# Editing a minibinder against a putative Agarivorans transcriptional regulator

The target was a putative transcriptional regulator from Agarivorans, or possibly one domain of it. Its modelled site spanned helices and adjoining loops, with both nonpolar and charged side chains.

Target sequence: MANTQIKKAKITSERVKPTKGRPEVDAAGRDLFLKQVTSGLLEGHLTQGQALKELRLKVLNLKQEQYASMVGVSRKVLSQIENDKGNFSFSIINKVFRPVGLQVGIIPRHQDVLRDALLTPSNKYNLKD

Starting binder, a three-helix design of 83 residues: SEEEEAARDAEMIAYIVEFLQQMMAMMEAGNYGRGNLYIFGYFLRKLQRLLKKRGGKHPKAARIARRLARRFRKVLRAYRASQ

In silico complex, binder last:
Amino acid sequence: MANTQIKKAKITSERVKPTKGRPEVDAAGRDLFLKQVTSGLLEGHLTQGQALKELRLKVLNLKQEQYASMVGVSRKVLSQIENDKGNFSFSIINKVFRPVGLQVGIIPRHQDVLRDALLTPSNKYNLKD
Amino acid sequence: SEEEEAARDAEMIAYIVEFLQQMMAMMEAGNYGRGNLYIFGYFLRKLQRLLKKRGGKHPKAARIARRLARRFRKVLRAYRASQ
């Protein structure tokens, strides 16, 4: 019953018609895709560079030049990061991932340890961006 | 140069305005998640900083940004109420 109305919502979704060279991104796909890329990073199925490129293209629909300007790095640095080339500071990696709400972090190597930590309250350690 | 920087800023302002308007339409239709809210907030803050940096040279974009901010607050209230 509820699923029928959800299917009809696809018809009423507003879409910006693509200009030349821009892929179209619908709303439900953007949020799910962000979750999928984040999962792939945490599970080790994606490198940092692979994840950044996917998010830039499919979530934000920005060319490298536009993205680099937005986050304050050169296009060459962005290209190197996306191709898993070179070594960059945590500061630079945080810069390029900030638009999509990701940052460098130290996480447990084992998935069960990570899950247990995330289920443990940490109200005392709230951080602001 | 200052002229090149102003041109890049104008291009980014135009892009962000279009991007945020598209996202707002989706979010007002109820088609969004927590990640969309973060991305919108980030780009709205970026737009506001660019508009301030350009000192009133983009009055139409500034009016759009103020309207988007008001609409975003409504979306945030609805999201919080749904949690």

All structures and binding changes described here were computed, and none was measured. Each round edited the best design so far, called the incumbent, and was compared with it.

## 1. R8E and M12Q

The R8E, M12Q variant was predicted to bind far less tightly than the incumbent, and no reliable pose emerged. In the binder's first helix, Arg8 had made no consistent target contact, while Met12 had grazed target Gln66 and Met70. A polar amide may have suited Met70 poorly, but the charge reversal at position 8 could also have contributed.

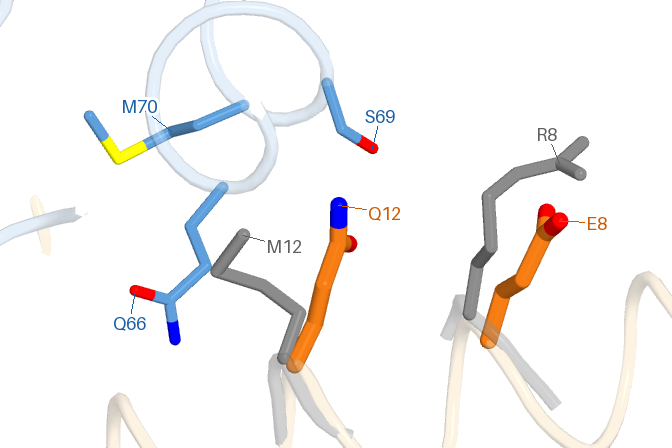
R8E and M12Q near target Gln66, Ser69 and Met70, with old side chains in gray, new ones in orange and target residues in blue. In every panel, a dashed line is a polar contact in that particular model; only those that persist from model to model count as bonds in the text.

## 2. N31D

The binder was changed by N31D, with no net effect on predicted binding. Asn31, in the loop after the first helix, had packed against target Ala28. In a shifted pose, aspartate packed against Ala27 and Ala28 and hydrogen-bonded to the Ala28 backbone. It also brought a negative charge near target Asp26, which may have offset those gains.

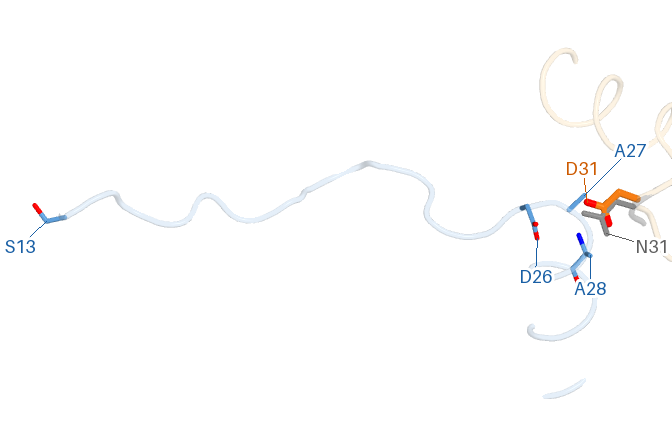
N31D with target Asp26, Ala27 and Ala28.

## 3. Y42A

Y42A strongly disfavored complex formation in the model, leaving no dependable pose. Tyr42, in the binder's second helix, had rested against target Arg98 and Pro99. Aromatic rings pack well on proline and alongside arginine, and alanine's methyl group was probably too small to cover this surface.

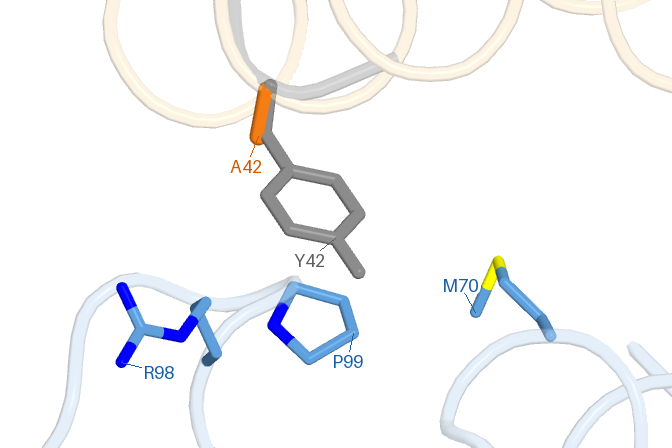
Y42A with target Met70, Arg98 and Pro99.

## 4. Q22I and G33Y

With Q22I and G33Y, the predicted complex weakened sharply and could not be placed with confidence. Binder Gln22, in the first helix, had lightly touched target Val25 and Arg30, and loop residue Gly33 had brushed target Asp31. Isoleucine removed an amide near a charged group, and tyrosine added bulk to a flexible loop. Either could have been responsible.

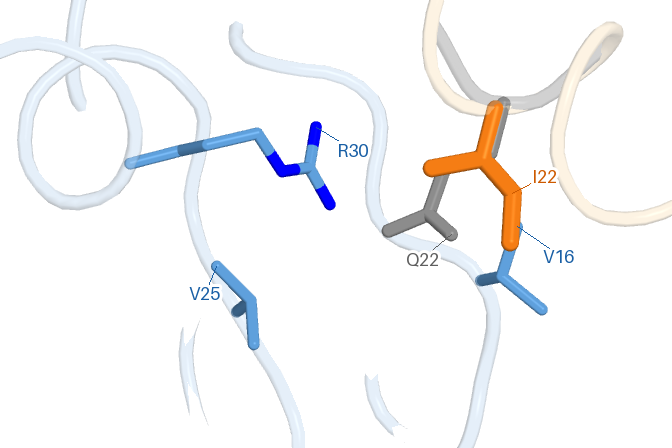
Q22I with target Val16, Val25 and Arg30.

## 5. G33R and I39F

The G33R, I39F variant was expected to bind much more weakly, and its pose was unresolved. Arginine might have paired with target Asp31, but replacing binder Gly33 also restricted the loop backbone. Ile39, in the second helix, had lain at the edge of contact with target Leu34, Val59, Leu60, Pro99 and Val100. Phenylalanine may have crowded this nonpolar hollow, although the two effects were not separated.

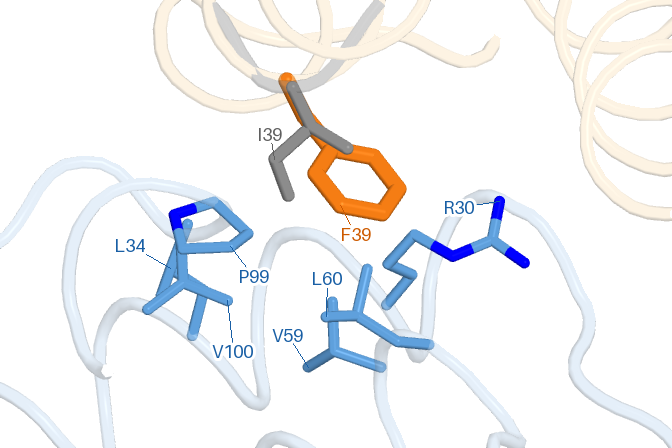
I39F with target Leu34, Val59, Leu60, Pro99 and Val100.

## 6. M12E

M12E alone severely impaired predicted binding, and no credible pose remained. Although binder Met12 had only skimmed target Gln66 and Met70, its replacement was sufficient for the loss. Together with round 1, this suggested that a flexible nonpolar chain suited the surface around Met70 better than a polar or charged one.

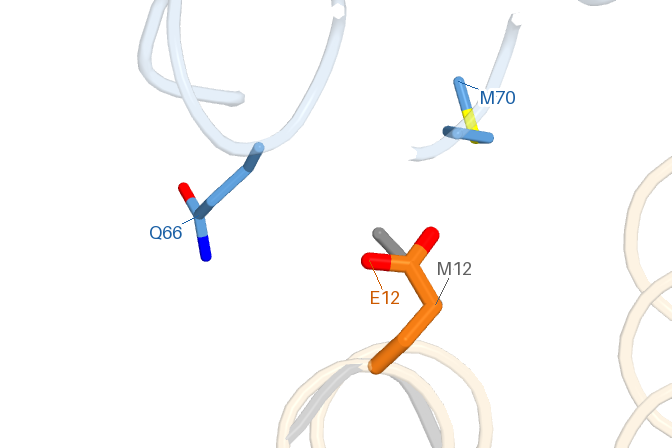
M12E with target Gln66 and Met70.

## 7. Y15H and Y42F

Y15H and Y42F together strongly favored predicted complex formation, and the variant became the incumbent. Binder Tyr15, in the first helix, had hydrogen-bonded to the backbone of target Leu60 and packed against Leu62. In a different pose, the smaller histidine lay against Gln66, Ser69 and Met70 and hydrogen-bonded to Ser69. Binder Phe42 kept the packing on target Arg98 and Pro99, so that contact did not need the tyrosine hydroxyl. The contacts changed most at position 15, but neither edit was tested alone.

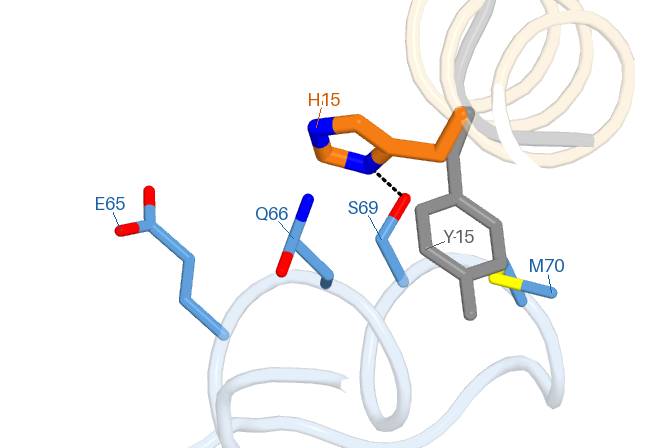
Y15H with target Glu65, Gln66, Ser69 and Met70.

## 8. I16Q and E18D

Owing to I16Q and E18D, the modelled complex weakened greatly and lacked a reliable pose. Both positions lay in the binder's first helix, where Ile16 had packed against target Met70 and Glu18 had only brushed Gln66. Exchanging a nonpolar contact for an amide seemed more disruptive than shortening a peripheral acid, though this round could not distinguish them.

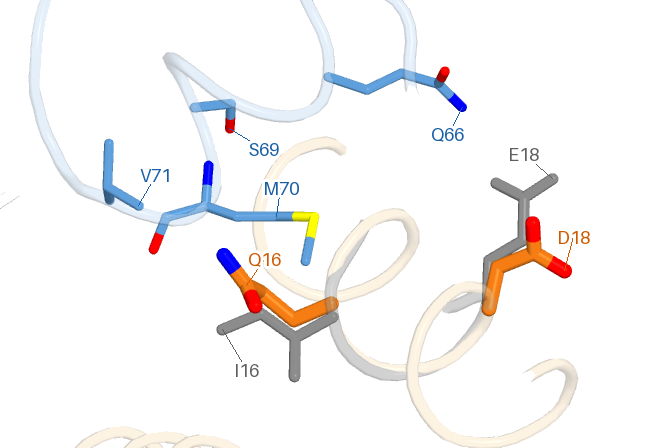
I16Q and E18D with target Gln66, Ser69, Met70 and Val71.

## 9. Y38V and F42I

The Y38V, F42I variant was predicted to bind far less tightly than the incumbent. In the binder's second helix, Tyr38 had hydrogen-bonded to the backbone of target Arg98 and covered Pro99, Val100 and Gly101. In the shifted pose, valine made no lasting contact, and binder Ile42 retained Pro99 but lost Arg98. Shorter, branched side chains apparently could not match the reach of the two rings, though each edit's share was unknown.

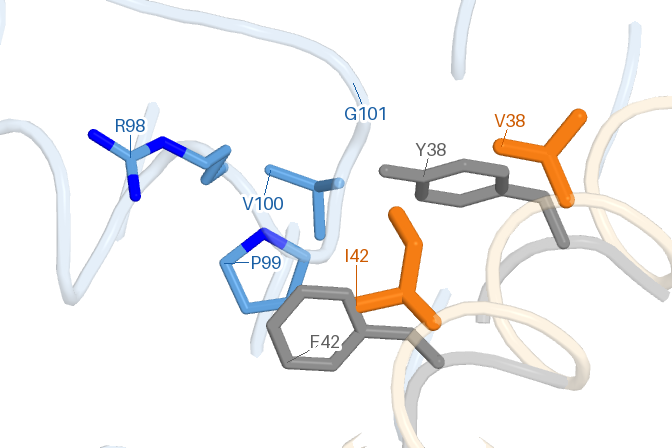
Y38V and F42I with target Arg98, Pro99, Val100 and Gly101.

## 10. E18D

Made alone, E18D had no net effect on predicted binding, and the incumbent was retained. The pose shifted, but binder Asp18 grazed target Gln66 just as glutamate had. This tolerance pointed to I16Q as the likely source of the loss in round 8.

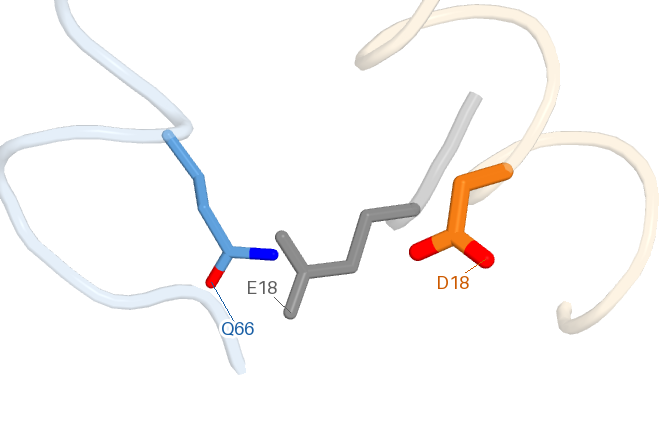
E18D with target Gln66.

## 11. G30Y

G30Y likely left complex formation unaffected. Binder loop residue Gly30 had made no persistent contact, whereas tyrosine packed against target Ala27. As the pose shifted, binder Val17 reached target Ile11, and binder Ala25 reached target Lys17 and Pro18. However, binder Gly35 lost its backbone hydrogen bond to target Asp31, and binder Tyr38 lost its packing on Pro99. Gains and losses may have cancelled, and the edit was not kept.

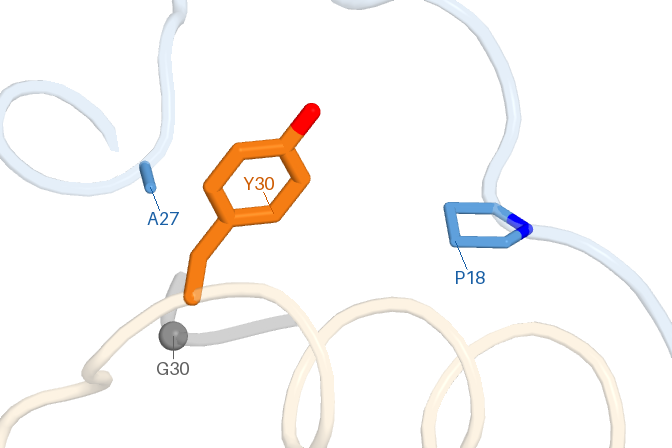
G30Y with target Pro18 and Ala27.

## 12. F19L and Y38D

With F19L and Y38D, the computed complex weakened drastically, and no trustworthy pose was found. Binder Phe19, in the first helix, had packed against target Leu60, Leu62 and Met70, a patch that leucine would cover less fully. Aspartate replaced the ring of binder Tyr38 with a short, charged group beside target Pro99 and Val100, and probably could not reach the Arg98 backbone. Both edits were plausible causes.

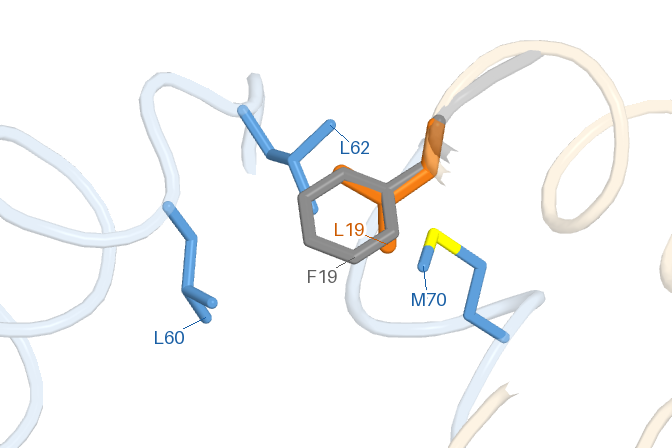
F19L with target Leu60, Leu62 and Met70.

## 13. G35T

The G35T variant was predicted to bind more tightly and became the incumbent. Gly35, near the start of the binder's second helix, had hydrogen-bonded to target Asp31 through its backbone. Threonine preserved that bond and added a side-chain hydrogen bond and packing against the same residue. The pose shifted, and binder Asn31 gained a hydrogen bond to target Arg30. A small hydroxyl donor suits a carboxylate, which probably contributed to the gain.

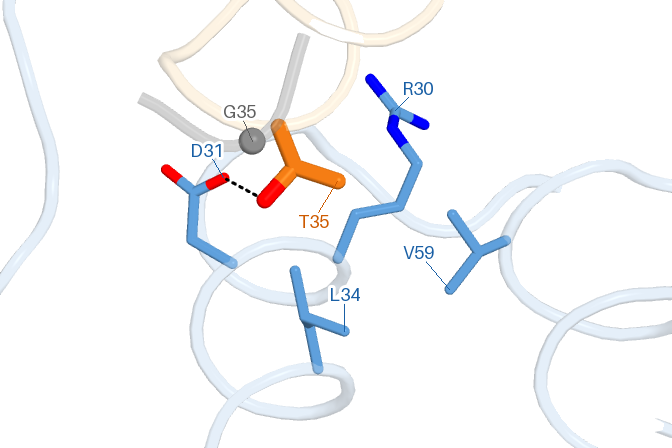
G35T with target Arg30, Asp31, Leu34 and Val59.

## 14. E28Q

The binder was next changed by E28Q, and predicted binding stayed about the same. Neither glutamate nor glutamine at this position, late in the first helix, held a contact with the target. The charge appeared dispensable, and the incumbent stood.

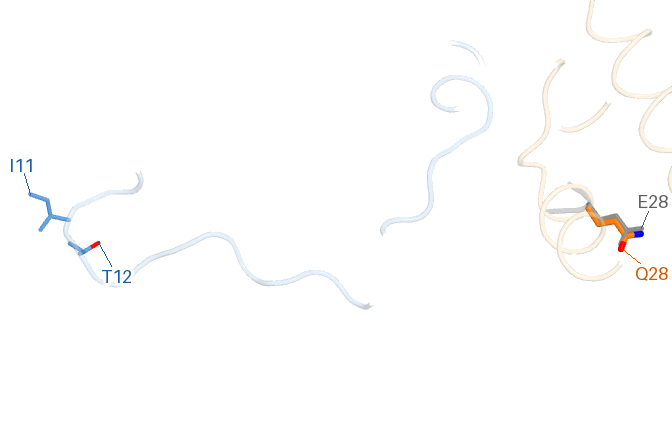
E28Q with target Ile11 and Thr12.

## 15. R34L and V75I

R34L and V75I left modelled complex formation essentially unchanged and were not carried forward. The pose shifted, but leucine at the start of the binder's second helix brushed target Asp31 as lightly as Arg34 had, suggesting that no important salt bridge was lost. Binder position 75, in the third helix, had no regular target contact with either side chain.

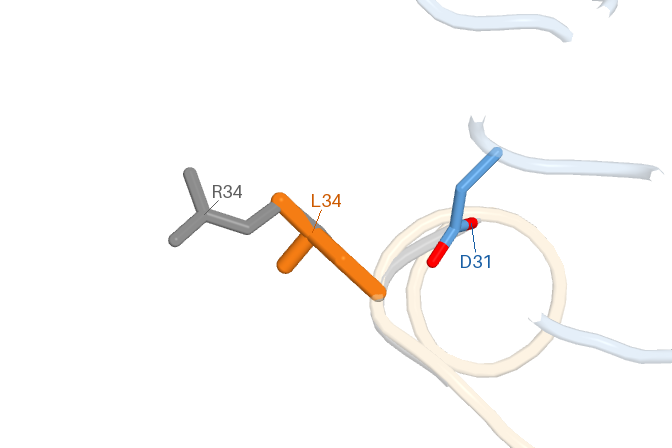
R34L with target Asp31.

## 16. N31E

After N31E, the complex was predicted to hold about as well as before, and the incumbent remained. Binder Asn31 had packed against target Asp26 and hydrogen-bonded to Arg30 and the Ala27 backbone. Glutamate kept only the Ala27 bond in a shifted pose, and binder Met26 lost its packing on Arg30. The contacts did not explain why these losses cost so little, but position 31 had also tolerated aspartate.

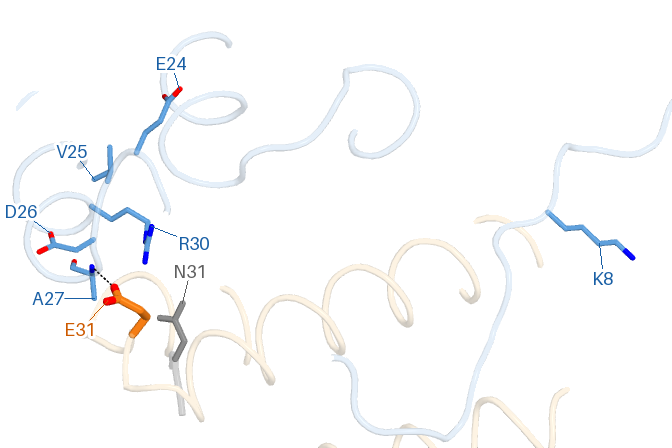
N31E with target Asp26, Ala27 and Arg30.

## 17. E28N

The E28N variant was expected to bind about as well as the incumbent and was not adopted. Like glutamate and glutamine, the shorter asparagine formed no stable target contact, consistent with binder position 28 lying outside the interface.

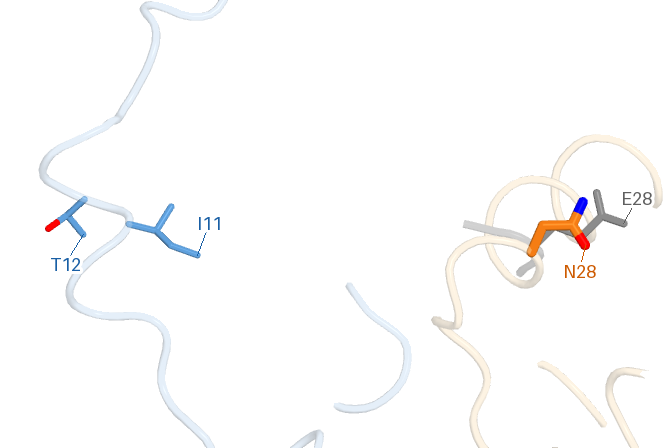
E28N with target Ile11 and Thr12.

## 18. H15N

H15N produced no net change in predicted binding and was not retained. In the incumbent, binder His15 packed against target Gln66, Ser69 and Met70, though it no longer showed a hydrogen bond to Ser69. Asparagine formed that bond and kept only the Met70 packing, while binder Met26 lost contact with target Arg30. Either compact polar side chain appeared to suit this partly polar surface.

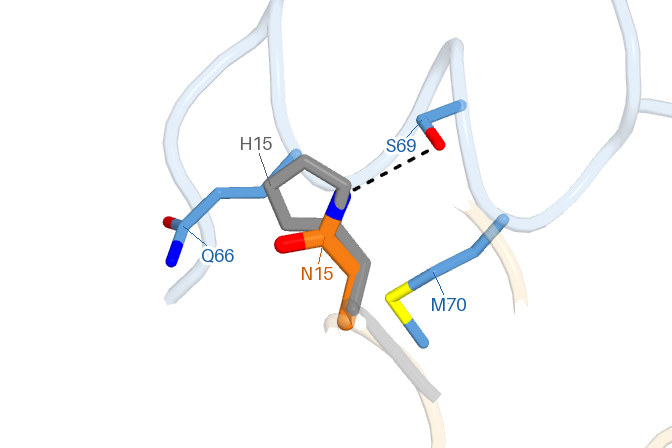
H15N with target Gln66, Ser69 and Met70.

## What the target wants from a binder

The best design came from round 13 and carried Y15H, Y42F and G35T. It was predicted to bind far better than the start, with a confidently modelled interface.

Final binder: SEEEEAARDAEMIAHIVEFLQQMMAMMEAGNYGRTNLYIFGFFLRKLQRLLKKRGGKHPKAARIARRLARRFRKVLRAYRASQ

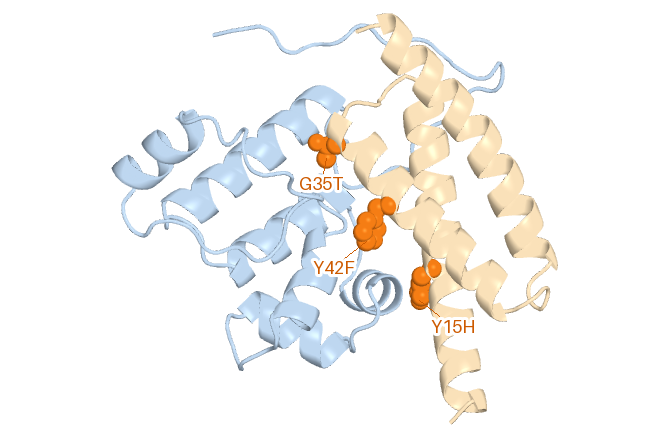
The final complex, with the target in pale blue, the binder in pale orange and side chains that differ from the start as orange spheres.

The predictions favored nonpolar cover for target Leu60, Leu62 and Met70, shared among binder Met12, Ile16, Phe19, Ile39 and Phe43. They also favored aromatic rings along the target loop following Arg98: tyrosine at binder position 38, which bonded to the Arg98 backbone, and a ring such as phenylalanine at 42. Compact polar groups suited the margins, with histidine or asparagine at binder position 15 beside target Ser69 and threonine at 35 against target Asp31.

The clearest edits to avoid were an acid at binder position 12 and truncation to alanine at 42, with a polar residue at 16 also implicated. Replacements at 19, 22, 33, 38 and 39 lowered predicted binding only in paired edits, so their individual costs remained uncertain. The edits tried at 18, 28, 30, 31, 34 and 75 were tolerated but offered no predicted advantage.